The target is a bacterial AraC family ligand binding domain-containing protein.

Target sequence: MLNEPRFPQGVEVERWKGFIKPHRVGLELKMIAEGLSPFCWSNGPGYRYSPHRHSRTQILYVLEGSITFTLPDSQAEVELRIGDRLLLPANVLHSAVVGSQGVTCLDAER

Starting binder sequence: MNHPSASGRYTRAEQEELRAMAERNYRLLEILLRLYRQAKTPEDREAVRAAIKAALKLFPQFQ

Predicted structure:
Amino acid sequence: MLNEPRFPQGVEVERWKGFIKPHRVGLELKMIAEGLSPFCWSNGPGYRYSPHRHSRTQILYVLEGSITFTLPDSQAEVELRIGDRLLLPANVLHSAVVGSQGVTCLDAER
Amino acid sequence: MNHPSASGRYTRAEQEELRAMAERNYRLLEILLRLYRQAKTPEDREAVRAAIKAALKLFPQFQ
């Protein structure tokens, strides 16, 4: 994969490469095509998600705004913007802060 | 007014045409999403998923 940065703890990020920002229906269909069942959620600017982990791998796309994940065990930060895809492996401890314009995400477990 | 974009790839008029084309194409994708949600059996749902995969190949942003 050309120019893909590597993230610790098995975290993967795919940056949106399209010229036009993604439409929700397009991202929902992309997730459905991957075999996922997407769920939409949003939060306001500066909202903070306390450190936690999930028992299953999480796939997340940013539809609007931005959100920054922090991985305390490696001290890595991962900012996601419109169209970006995060793969967060099962049991990886993480927290997050919503960007200054809020965030809307499509989210699924694998 | 035809000012070059910061990227230098597309004029403002070309960007607007690309957006209009994308909007028309998303109407097809909305139909596919509705069919997926309305599928009554796992077999029908998987058939619609296959159609979704095929349709997405027509959109460079998902390649």
């Amino acid at each position: 994969m050309l120019n893909e940065p590597r993230f610790p703890q098995g975290v993967e990020v795919e940056r949106w490469k399209g010229f036009i920002k993604p439409h929700r229906v397009g991202l929902e269909l992309k997730m459905i095509a991957e075999g996922l069942s997407p769920f939409c959620w949003s939060n306001g600017p500066g909202y903070r998600y306390s450190p936690h982990r999930h028992s299953r791998t999480q796939i997340l796309y940013v539809l609007e705004g931005s959100i920054t994940f922090t991985l305390p065990d490696s001290q890595a930060e991962v900012e996601l913007r419109i169209g970006d895809r995060l793969l967060l492996p099962a049991n990886v401890l993480h927290s997050a802060v919503v960007g200054s314009q809020g965030v809307t995400c499509l989210d699924a477990e694998r | 007014m035809n000012h070059p974009s910061a990227s230098g790839r597309y004029t403002r008029a070309e960007q607007e045409e690309l957006r209009a084309m994308a909007e028309r194409n998303y109407r097809l994708l909305e139909i596919l999403l509705r069919l997926y949600r309305q599928a009554k059996t796992p077999e029908d749902r998987e058939a619609v998923r296959a159609a979704i995969k095929a349709a997405l190949k027509l959109f460079p942003q998902f390649q």

All structures and outcomes here are computed, and none has been checked by experiment.

Round 1 makes the substitution L29->K in the binder's second helix, where the leucine rests against the target's own L29. The variant scores below the starting design, which remains the baseline. No reliable pose emerges, plausibly because a charged amine is costly to bury against a hydrophobic side chain.

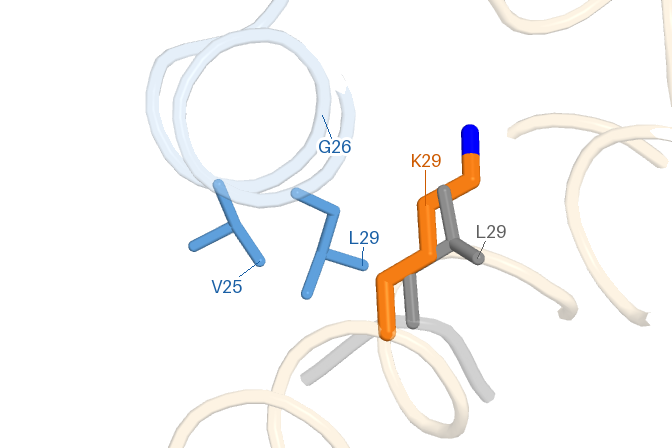
L29->K beside target V25, G26 and L29, with the old side chain in gray, the new one in orange and target residues in blue. Throughout, dashed lines are the polar contacts of just the one model drawn; some don't hold up in repeat predictions, and the text doesn't count them.

Round 2 tests Q15->K at a second-helix glutamine that touches target F19. The substitution is predicted to be neutral and is not kept. The lysine finds no lasting partner, while binder F62 picks up target L27. The glutamine's contact appears dispensable.

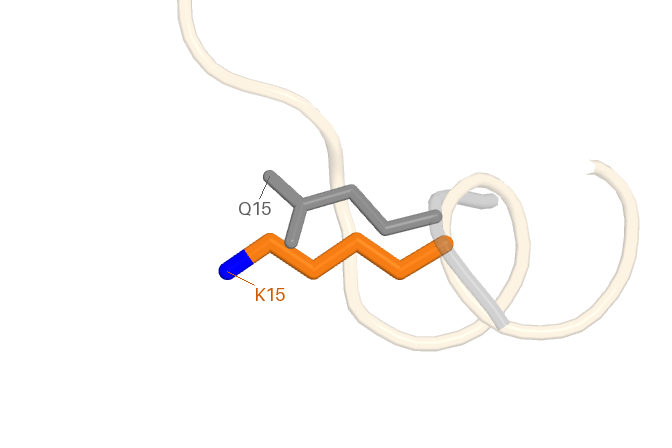
Q15->K, with the old binder overlaid on the new pose and no target residue near enough to draw.

In round 3, R19->F replaces a second-helix arginine lying against target I20. The design scores level with the baseline, which stands. Although hydrophobic, the phenylalanine does not settle on I20, suggesting that this position contributes little.

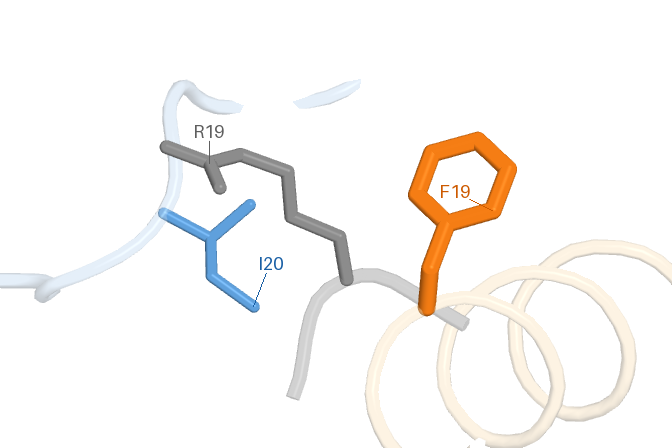
R19->F near target I20.

Round 4 combines R49->H/K53->Y in the third helix. R49 lies along target I32 and hydrogen-bonds to its backbone, and K53 touches target A33. The pair underperforms in silico and is dropped. The pose becomes uncertain. Rings may fit poorly where long, flexible cations sat, though neither substitution can be blamed individually.

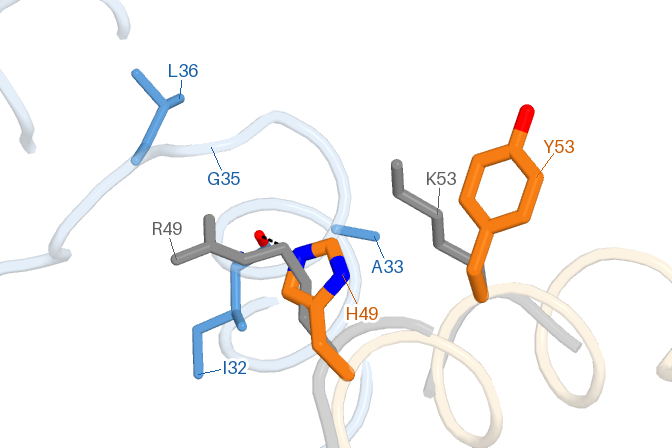
R49->H/K53->Y near target I32, A33, G35 and L36.

Round 5 introduces L33->M in the second helix, where the leucine covers target V25 and L29. The predicted effect is negligible, so leucine stays. Methionine keeps those contacts and reaches target E28 and I32, but the salt bridge between binder R37 and target E28 disappears. The gain and loss may cancel.

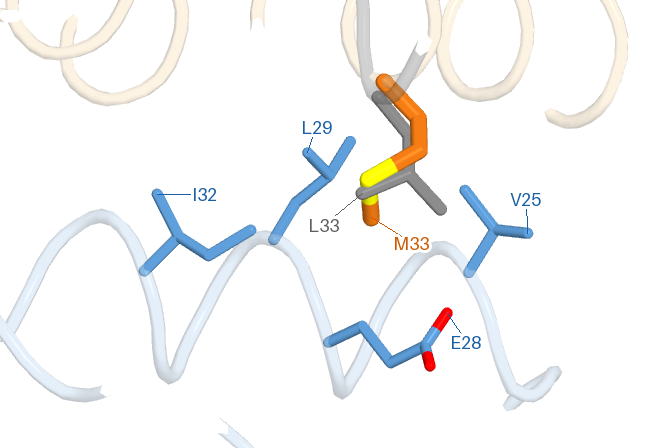
L33->M among target V25, E28, L29 and I32.

Round 6 applies R49->L/K53->W to the residues contacting target I32 and A33. This combination is predicted to be harmful and is discarded. Again no dependable pose forms. Lost positive charge, the missing hydrogen-bond donor at position 49 or bulk at position 53 could each be responsible.

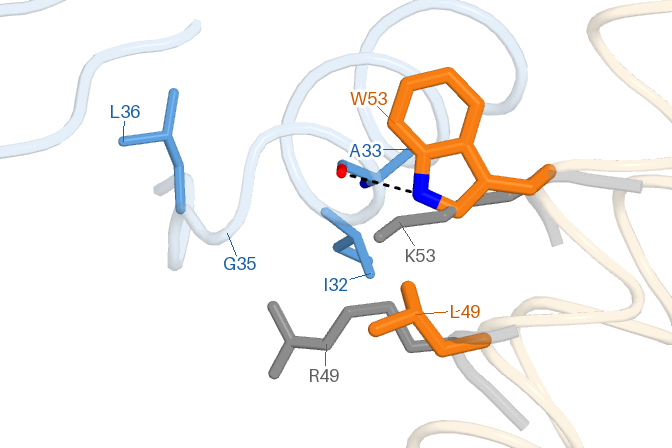
R49->L/K53->W near target I32, A33, G35 and L36.

In round 7, L18->D alters a second-helix leucine that leans on target F19. The variant scores about the same as the baseline and is not adopted. Aspartate makes no persistent contact. That a charge can replace leucine here suggests a peripheral site where solvent is within reach.

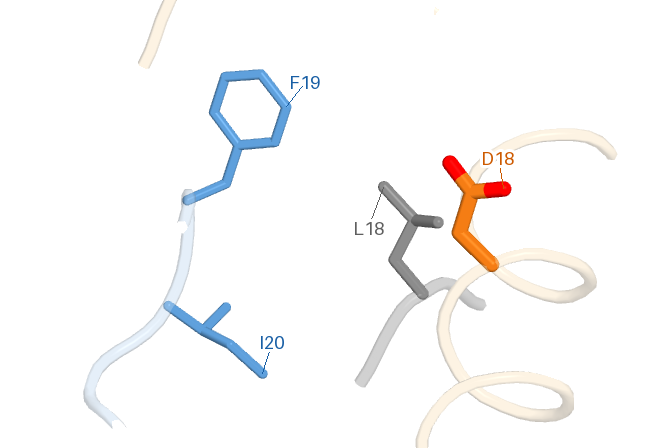
L18->D near target F19 and I20.

Round 8 makes Y26->V in the second helix, where the tyrosine meets target H23. The variant outperforms the baseline in silico and replaces it. Valine touches the same histidine, so the contacts do not explain the gain. A smaller side chain may let the helix sit more comfortably.

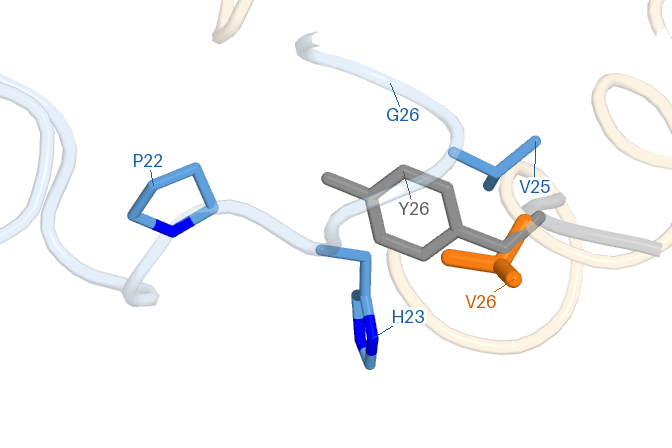
Y26->V beside target P22, H23, V25 and G26.

Round 9 pairs R49->G/Q63->E, changing the arginine bonded to the backbone of target I32 and the C-terminal glutamine, which grazes target E14. The design scores far below the baseline and is dropped. Neither new residue holds a target contact, although binder L29 gains target V25. Glycine removes the arginine's interactions and may loosen the third helix, while glutamate could be repelled by E14. Their effects cannot be separated.

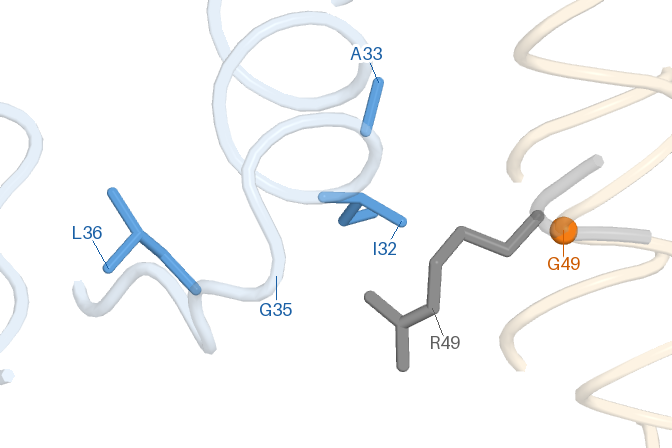
R49->G near target I32, A33, G35 and L36.

Round 10 tests L32->V at a second-helix leucine that only brushes target L29. The substitution is predicted to be very harmful, and leucine is retained. Valine loses touch with the target, and binder R19 leaves target I20. Such marginal contacts hardly explain the drop, so the shorter, β-branched side chain may be disturbing the binder's helix or core.

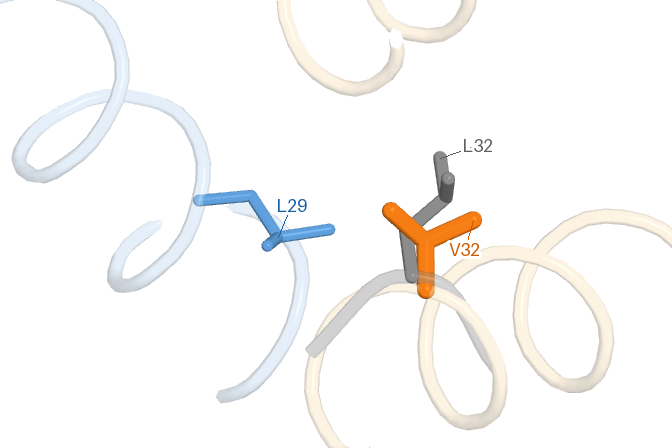
L32->V near target L29.

In round 11, Q15->W replaces the glutamine next to target F19. The variant underperforms in silico, leaving the baseline unchanged. Tryptophan forms no stable contact, and binder R19 again loses target I20. Since lysine also loses the F19 contact without penalty, the ring's bulk is the likelier problem.

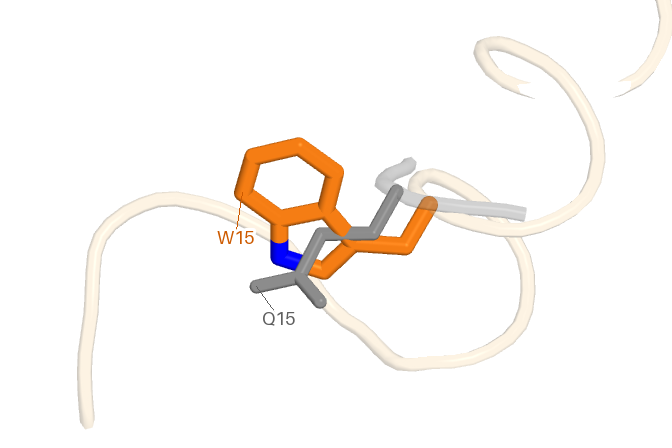
Q15->W, with the old binder overlaid on the new pose and no target residue within drawing range.

Round 12 makes L29->V at the binder leucine facing target L29. It scores far below the baseline and is set aside. As with lysine, no reliable pose is found. Hydrophobicity alone seems insufficient: the site probably also needs leucine's reach and shape, and valine is less suited to a helix.

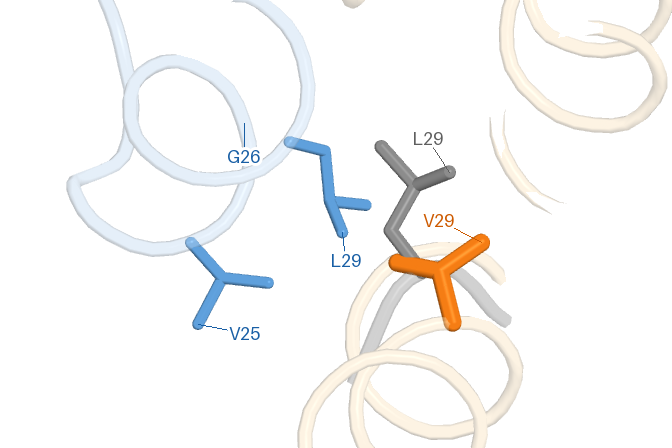
L29->V beside target V25, G26 and L29.

Round 13 introduces F62->Y in the binder's C-terminal loop, where the phenylalanine sits against target W16 and G26. The substitution is predicted to be helpful and enters the baseline. Tyrosine keeps those contacts, adds target P22 and L27, and hydrogen-bonds to the backbone of target H23. The added hydroxyl probably anchors the ring, outweighing the loss of binder Q15's contact with target F19 and binder R19's with target I20.

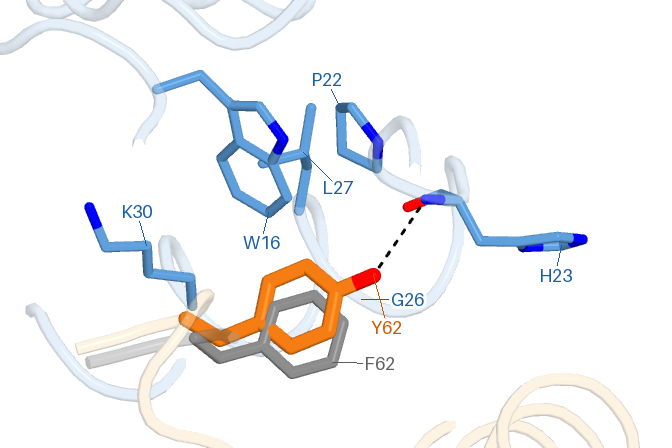
F62->Y among target W16, P22, H23, G26, L27 and K30.

Round 14 tests S7->A at a first-helix serine with no regular target contact. The outcome is essentially unchanged in silico, and serine stays. Alanine makes no steady contact either, as might be expected for a small exchange at the margin of the interface.

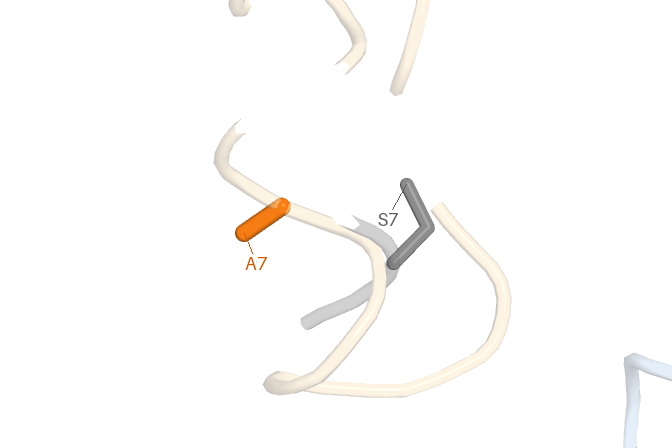
S7->A, with the old binder overlaid on the new pose and no target residue close enough to show.

Round 15 combines L29->M/Y62->S. The leucine touches target L29, while the tyrosine contacts target W16, P22, G26 and L27 and bonds to the H23 backbone. The design scores below the baseline and is not kept. Methionine spreads across target V25, G26 and L29, but serine holds nothing, and binder Q61 loses target W16. Loss of the ring is the likelier cause, though methionine is not tested alone.

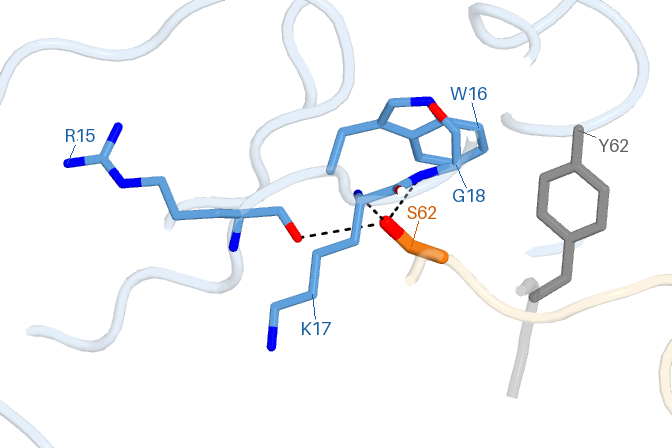
Y62->S near target R15, W16, K17 and G18, with the old binder overlaid on the new pose.

In round 16, L18->N/R49->K changes a leucine that now has no steady contact and the arginine that grips target I32. The pair is predicted to be harmless but brings no gain, so the baseline stands. Asparagine stays clear of the target, and lysine only skims I32, without the backbone hydrogen bond. A long, positively charged side chain may therefore matter more at position 49 than that particular bond.

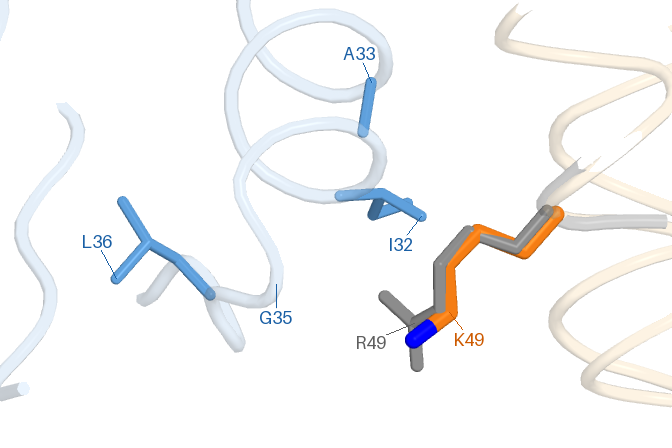
R49->K near target I32, A33, G35 and L36.

Round 17 makes M1->Q/Q61->N, at an N-terminal methionine without lasting target contacts and a loop glutamine resting on target W16. The design scores above the baseline, and both substitutions are carried forward. Q1 remains unengaged and N61 still touches W16. Elsewhere, binder Q15 regains target F19, binder A22 meets target I20, and binder L56 loses target L29. A small shift in pose may be responsible, but neither substitution can be credited alone.

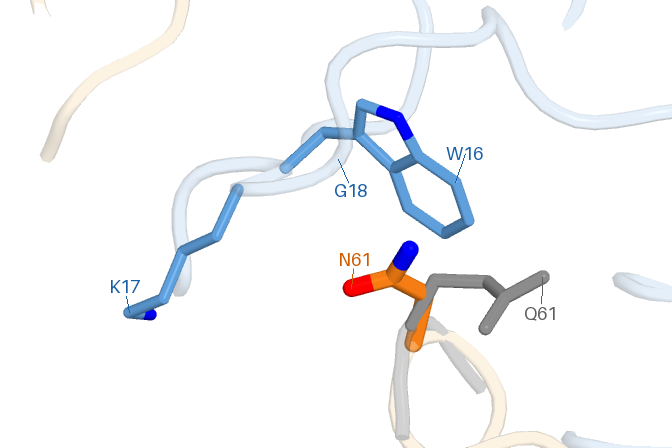
Q61->N beside target W16, K17 and G18.

Round 18 applies Y62->E to the tyrosine lodged among target W16, P22, G26 and L27 and bonded to the H23 backbone. The variant underperforms in silico, and tyrosine is retained. The new residue makes only a backbone hydrogen bond with target K30. Binder N61 loses target W16 and binder L32 loses target L29, while binder L29 gains target V25. Like serine, glutamate probably cannot fill this largely nonpolar site as an aromatic ring does.

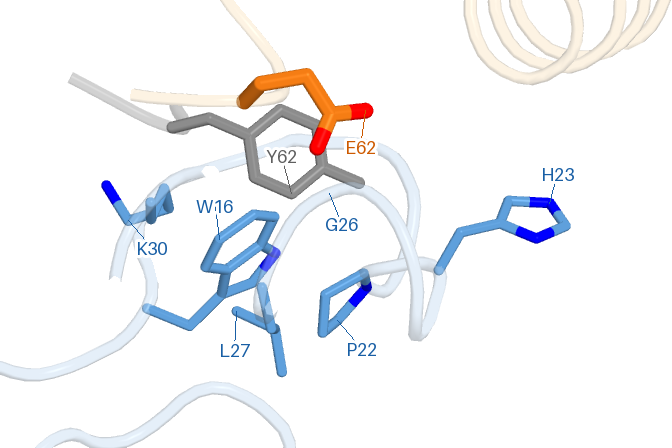
Y62->E among target W16, P22, H23, G26, L27 and K30.

Round 19 tests A6->R at a first-helix alanine in faint contact with target K17. The variant scores on a par with the baseline and is not adopted. Arginine finds no consistent partner and may simply point into solvent, away from the like-charged lysine.

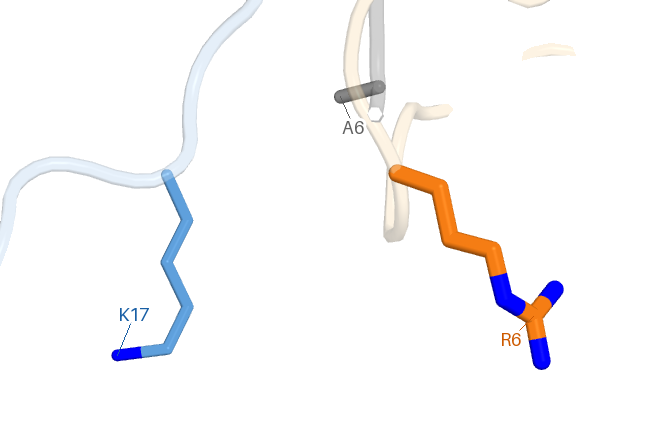
A6->R near target K17.

The best design overall is that of round 17, carrying M1->Q/Y26->V/Q61->N/F62->Y. It scores far above the starting design, and its interface is predicted with confidence.

Final binder sequence: QNHPSASGRYTRAEQEELRAMAERNVRLLEILLRLYRQAKTPEDREAVRAAIKAALKLFPNYQ

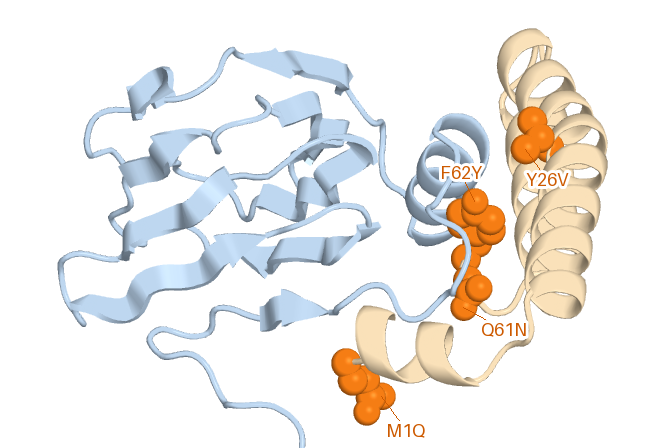
The final complex, with the target in pale blue, the binder in pale orange and the side chains that differ from the start as orange spheres.

The predictions favor a binder that covers the nonpolar face of the target helix bearing V25, L29, I32 and A33. Binder L29, L32, L33 and I52 gather around target L29, with Y36 on target I32 and a salt bridge from R37 to target E28. Leucine is preferred at binder positions 29 and 32: valine is very costly at either, and lysine is unfavorable at 29. Position 33 also accepts methionine. At the end of this target helix, the results are consistent with a need for arginine or lysine at binder position 49, although that position is only ever changed alongside another.

The other anchor is an aromatic ring at binder position 62, best as a tyrosine that sits among target W16, P22, G26 and L27 and hydrogen-bonds to the H23 backbone. Small polar or acidic replacements are best avoided there. Opposite target H23, the predictions prefer valine to tyrosine at binder position 26. The edge around target F19 and I20 is more permissive, tolerating several substitutions at binder positions 15, 18 and 19, but the large hydrophobic residues tried at 15 and 19 bring no predicted gain, and tryptophan at 15 is unfavorable.